# Tuning a minibinder against ElaA

On the protein ElaA, this 93-residue helical minibinder covers a glycine-rich loop, neighboring valine and aromatic side chains, and a rim of histidines and charged residues. All structures and binding outcomes here are computed, so experiments might tell a different story.

Target sequence: MIHWQKIPFTELTTSQLYELLRLRVDVFVVEQTCPYPELDGKDCQDGVYHLIGTKDNEIIACARLLPAGTSYINVSIGRVATKGTARGDGLGHKLLSQALACCEELWPGETIDIGAQEHLTHFYQKHGFQVISDMYLEDDIPHVDMRLEK

Starting binder, the first lead: MEEISEEEALERIRRVLRVRLGNSNIDVVVEFLARVARSLDPYLEEDEQAEEFREMDVEEIVELLDELREERGYSFEELLDEVEDYMFVSSRQ

Predicted structure:
């Protein structure tokens, strides 16, 4: 059973922070073979929350929940990652559903924007997101912006 | 949202696979294939897996996935969903 917590930066323990960032680096830099500055200064900004999913005392899922005006004009969700050894059995869908529930709790009724890798638009559409932009490249990966309106 | 056609589901699966294979991160694809094959046929030998899977192109992978889909009784949309969930590597915002 996965234990979900949404935690502002200042309430993360140092161990939680280290393991959260390890998961993000392992997925976004190592697995995706994409060298870039993964720590972008947003993790510690006011109103930003970190969603973590823990199983067997291990962080296996994470997302970053950003208030309106931080990355997009609207609320946004980013840094959505699952640990490779825990993937399957709908973990990605569970994570996104939990992130959406947390955003509704934090910012009731607010529109949510994401930058989605284009090959995953069907995944996000199952949660109600709709494509709102043409394709663009970010780090040489095709992306579109997507929006969930409430 | 309307139910996705067989043709659209397969094309979306090809697109996911092309991204992963084009980025030379083939280990994720190989691990996925081993997992799906093993879950449907638990006596399938693990020793035939990594080298053979690493040499497959997109169309060979799609053919394997379609074969396993039939054995599991999945719809094409269910297969796409499993691929996307496993390959779900996510928004960088």

1. The first mutant combines D85->L and R92->K. Binder D85, in the last helix, hydrogen-bonds to the target backbone from G90 to H93, while R92, in the tail, contacts target residues including Q32 and D139. The prediction is a loss in affinity. Lysine keeps the D139 salt bridge but drops Q32, and leucine cannot make aspartate's hydrogen bonds; either could matter.

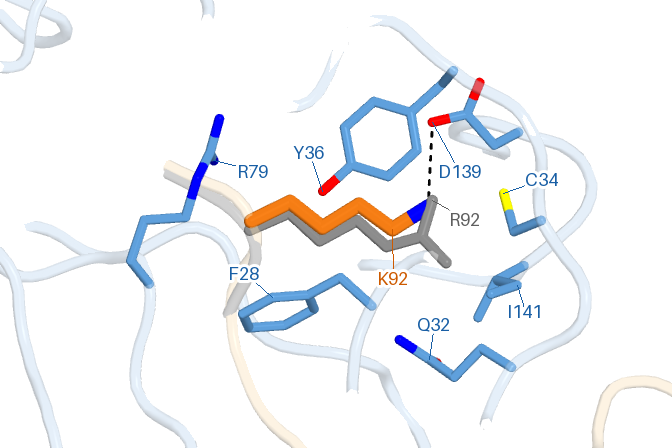
R92->K near target F28, Y36 and D139, with the old side chain gray, the new one orange and target residues blue. Here and below, any dashes link polar atoms that lie close in one sampled model; the text counts only contacts that most of the models share.

2. L80->N, V89->W and S90->L alter last-helix residues that touch target H122, V27 and F28/V80, respectively. Predicted affinity stands far below that of the current lead. No reliable binding pose emerges, so crowding by the larger side chains is only a guess.

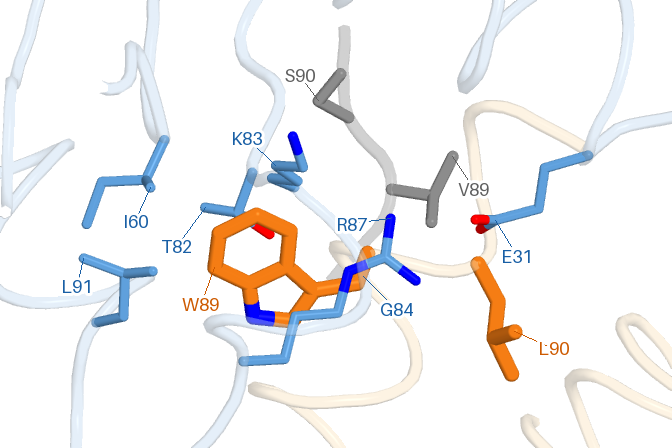
V89->W and S90->L laid onto the earlier design's pose, near target E31, T82 and R87.

3. E31->R changes a second-helix residue with no steady contact, and S90->V replaces a serine hydrogen-bonded to target V80. With both in the binder, predicted affinity rises, making this the current lead. The valine nestles against target V80 and Y124, plausibly suiting that nonpolar patch, while the arginine only grazes the surface. Their contributions cannot be separated.

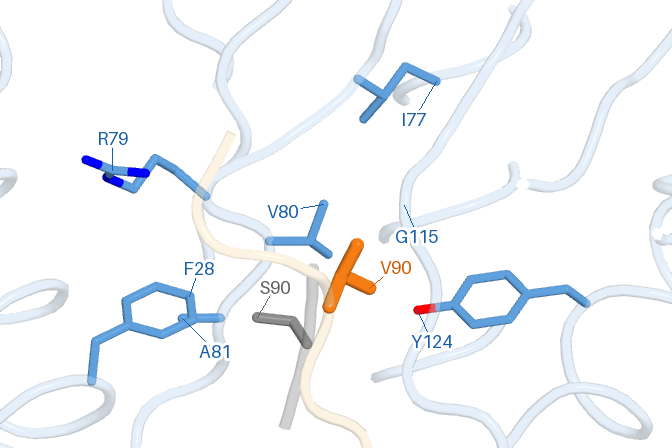
S90->V among target F28, V80 and Y124.

4. L21->F, N23->R and S24->L cluster where the first helix ends. Binder L21 has no steady contact, N23 makes a backbone hydrogen bond to target T33, and S24 brushes that threonine. The computed result is a large loss in affinity. Arginine keeps the bond and reaches target D139 and I141, so the contacts do not explain the drop.

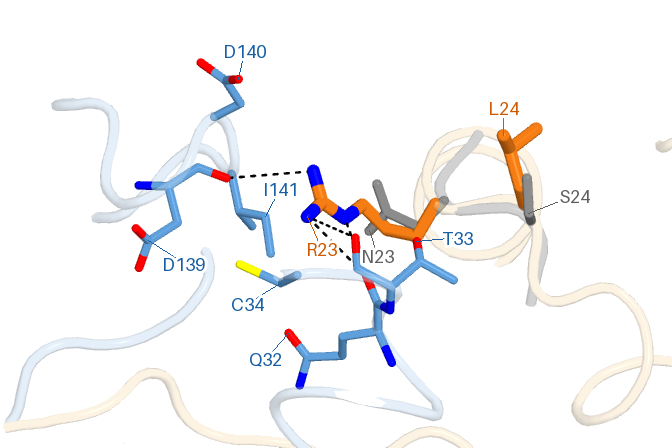
N23->R and S24->L beside target T33, D139 and I141.

5. Next come N25->T, E84->Q and F88->V. Binder N25 hydrogen-bonds to target E31's backbone, E84 engages target H122 and K126, and F88 rests against target V80, G92, F123 and Y124. Modelled affinity lands below the current lead's. Threonine loses the hydrogen bond, glutamine loses both partners, and valine scarcely reaches the target. Binder R20's salt bridge to target E31 also disappears, leaving several possible causes.

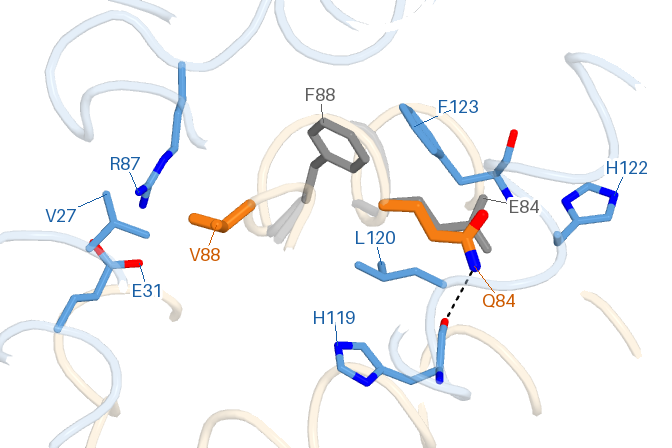
F88->V and E84->Q near target L120, H122 and F123.

6. S24->L and V89->G replace residues that graze target T33 and lean on target F28, respectively. When you put them in, predicted affinity falls. Both new residues make only glancing contacts, and binder R20 again loses its salt bridge, perhaps with nothing to compensate.

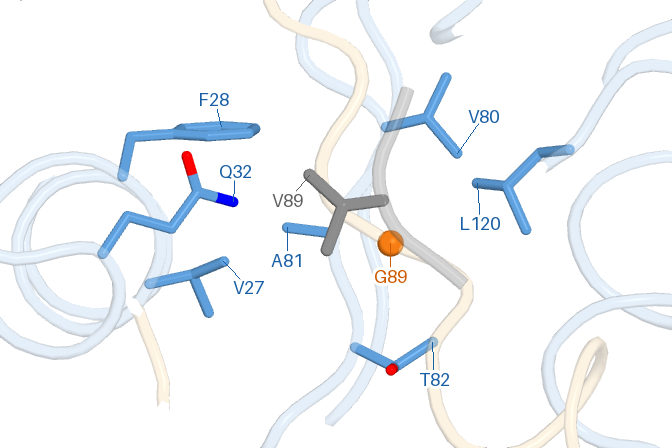
V89->G near target V27, F28 and T82.

7. N25->T returns with Y86->F. The asparagine bonds to target E31's backbone, and the last-helix tyrosine lies against target R87. This mutant shows a large predicted loss in affinity. Phenylalanine still meets that arginine, but threonine lacks the hydrogen bond, and binder R35 loses its own to target R87's backbone. Those missing bonds may contribute.

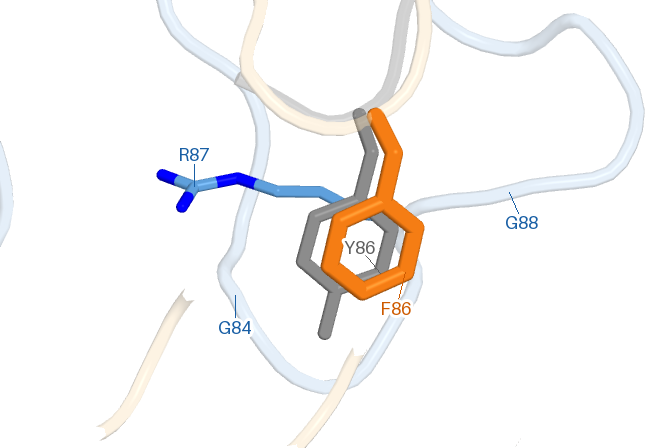
Y86->F beside target G84, R87 and G88.

8. R12->L, N23->H and D85->Q alter contacts with target H122, T33 and the G90 to H93 backbone, respectively. Expected affinity sits far below the current lead's. Leucine keeps its contact, histidine loses the T33 bond, and glutamine bonds only to G90. That backbone begins a target helix, where exposed NH groups probably favor a short, negative aspartate.

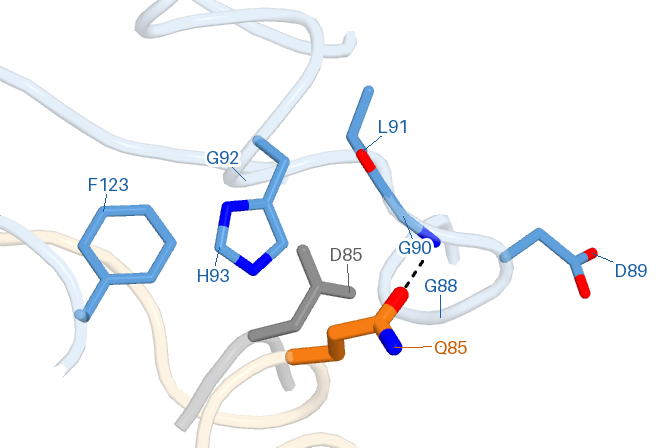
D85->Q at target G90, L91, G92 and H93.

9. R15->E, R20->K and N23->I change the first helix, where the arginines form salt bridges with target E118 and E31, and the asparagine's backbone bonds to target T33. With these substitutions, computed affinity falls. Isoleucine preserves the backbone bond, but both salt bridges vanish, suggesting a cost from lost charge pairing.

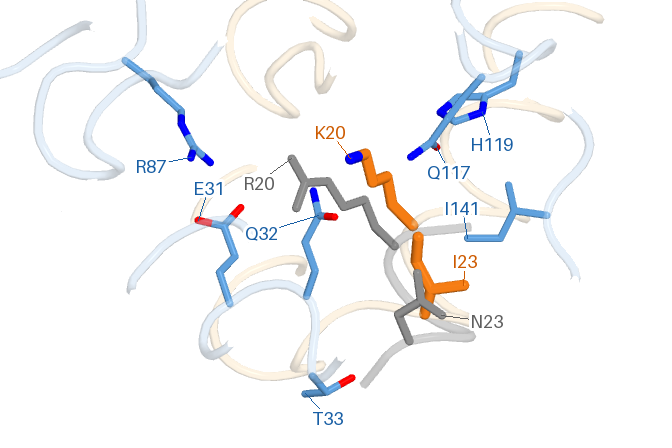
N23->I and R20->K near target E31, T33 and I141.

10. N25->T, F88->V and V89->G now come together, replacing residues that meet target E31, the F123/Y124 patch and F28, respectively. The prediction is a gain in affinity, and this becomes the current lead. Threonine touches target Q32, valine settles against the aromatic patch, and glycine forms a backbone hydrogen bond with target T82. Binder R31 takes over R20's salt bridge to target E31. Each substitution appears earlier in a losing mutant; shrinking both neighbors at once may let the helix reseat.

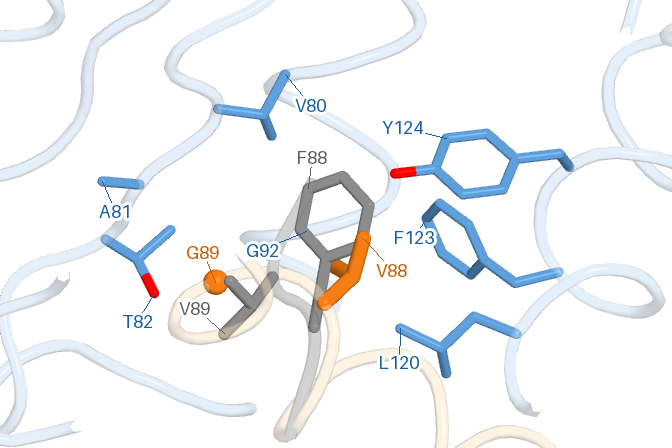
F88->V and V89->G among target T82, L120, F123 and Y124.

11. N23->R and E84->Q replace an asparagine touching target T33 and I141 and a glutamate bonded to target H122 and K126. Predicted affinity ends up far below the current lead's. Arginine adds a bond to target D139's backbone, while glutamine switches to the backbone of target H119 and F123. Giving up the K126 salt bridge may be part of the cost.

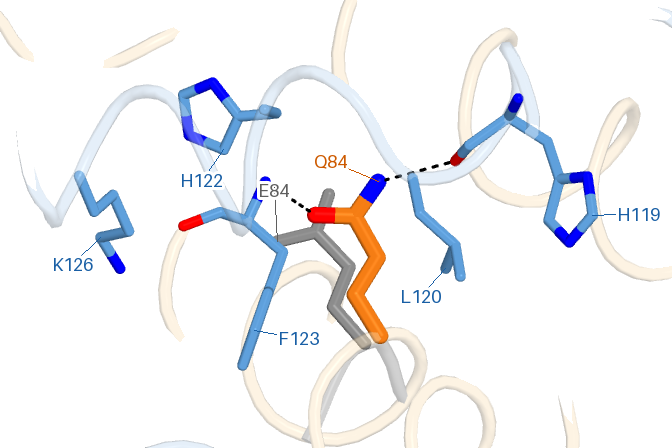
E84->Q near target H119, H122 and K126.

12. I13->V alters a first-helix residue with no steady target contact, and Y86->F alters the ring against target R87. When both go in, modelled affinity falls sharply. The ring contact survives, though binder I4 leaves target H122. The contacts offer little explanation for so large a drop.

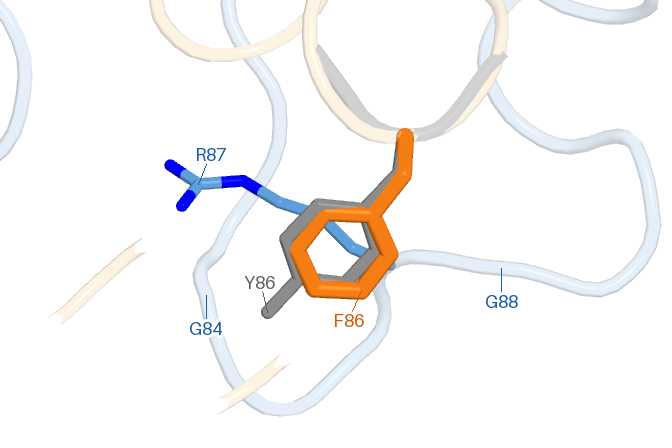
Y86->F with target R87 and G88.

13. E84->Q and Y86->F change the partners of target H122/K126 and R87. The computed verdict is a loss in affinity. Phenylalanine retains its contact, while neutral glutamine again trades the salt bridge for backbone bonds, possibly a poor exchange.

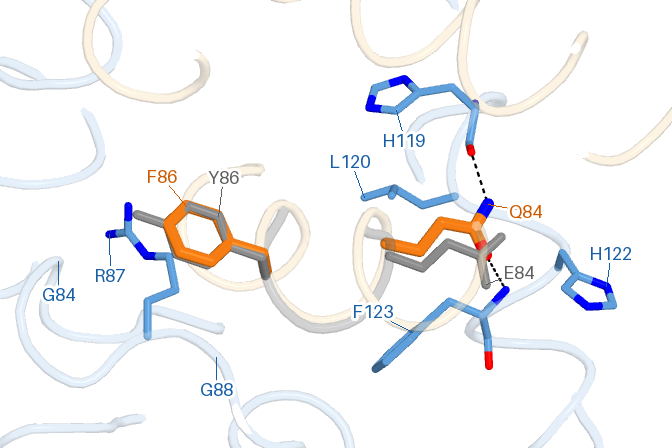
E84->Q and Y86->F near target R87, H122 and F123.

14. E52->I and R69->K, in middle helices with no steady target contact at either position, accompany E84->Q at the target's H122/K126 site. Expected affinity stands below the current lead's. Glutamine makes the same trade, and binder R31 loses its salt bridge. This fits a preference for glutamate at 84, although the other substitutions could act through the fold.

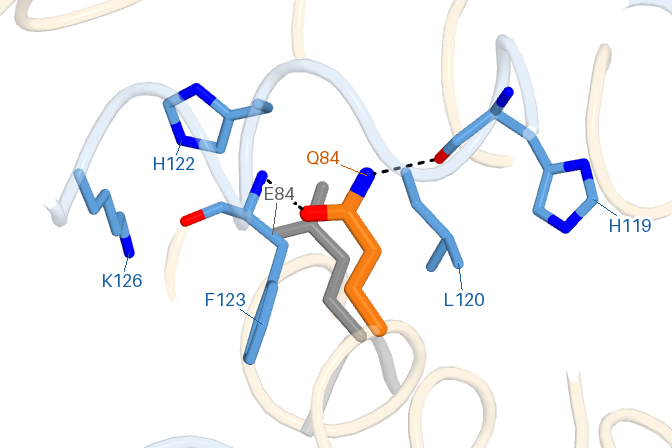
E84->Q beside target H122, F123 and K126.

15. I4->N, V19->Q and R35->Y replace residues touching target H122, H119 and R87/D89, respectively. Put them in, and predicted affinity drops steeply. Glutamine extends its contacts, but asparagine leaves the interface and tyrosine merely rests on target G88. Losing a nonpolar contact along with arginine's hydrogen bond and salt bridge probably hurts.

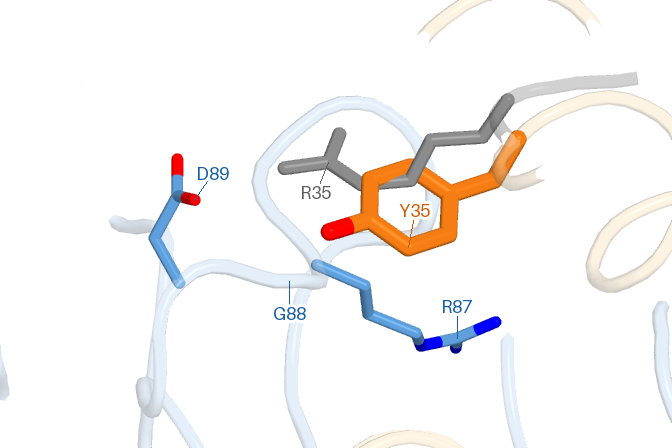
R35->Y at target R87, G88 and D89.

16. N23->R, S24->L and E84->Q change two residues beside target T33 and the partner of target K126. The model gives a large loss in affinity. Leucine meets target Q32, but arginine has no steady contact, and the salt bridges from binder positions 31 and 84 disappear, plausibly outweighing that addition.

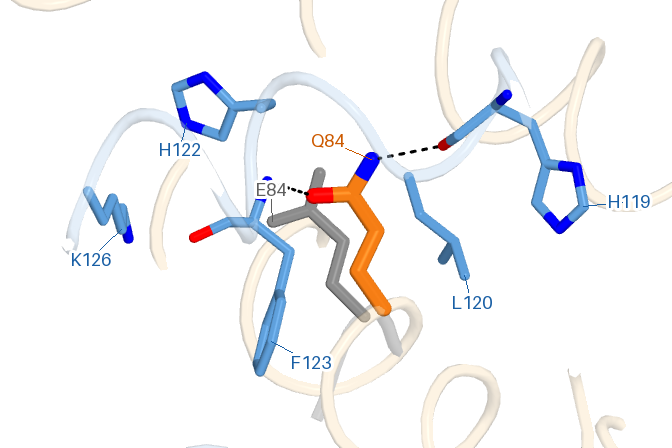
E84->Q among target H119, L120 and K126.

17. E2->V and E52->I replace glutamates without steady target contacts, while Y86->F changes the neighbor of target R87. Computed affinity lies far below the current lead's. The ring keeps its contact, but the pose shifts and binder R31 and R35 lose their salt bridges, which may explain the decline.

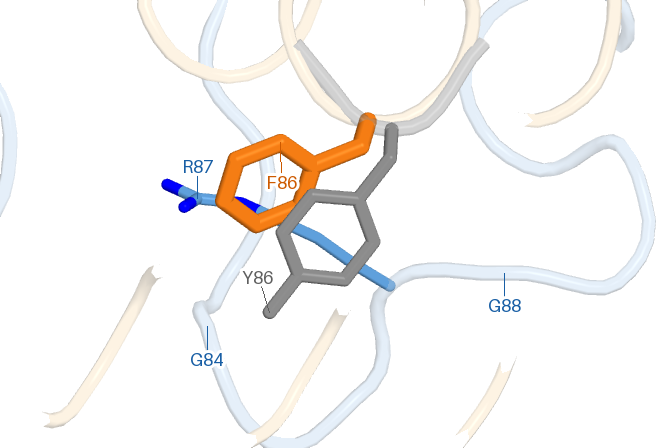
Y86->F near target G84 and R87.

The best design is mutant 10, carrying N25->T, E31->R, F88->V, V89->G and S90->V. It is predicted to bind far better than the start, with a confidently modelled interface.

Final sequence: MEEISEEEALERIRRVLRVRLGNSTIDVVVRFLARVARSLDPYLEEDEQAEEFREMDVEEIVELLDELREERGYSFEELLDEVEDYMVGVSRQ

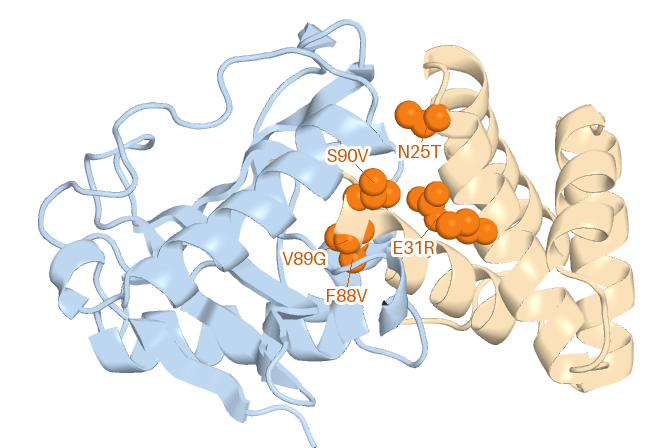
The final complex, with the target pale blue, the binder pale orange and side chains that differ from the start as orange spheres.

The predictions favor a last helix that pairs acidic anchors with compact residues. Binder D85 caps the target backbone at G90 to H93, while D81 and E84 pair with target K126. Binder V88 and G89 are favored together, alongside T25, and V90 supplies a modest nonpolar side chain. Around them, binder R31 and R35 meet target E31 and D89, binder R92 meets target D139, and nonpolar residues cover target H119 and H122.

The predictions argue against neutralizing binder positions 84 or 85, adding bulk at both 89 and 90, or replacing N23 or Y86, even with the conservative Y86->F. Every mutant with one of these changes fares worse, though none is tested alone. What ElaA appears to want is a compact central fit with the surrounding charges paired.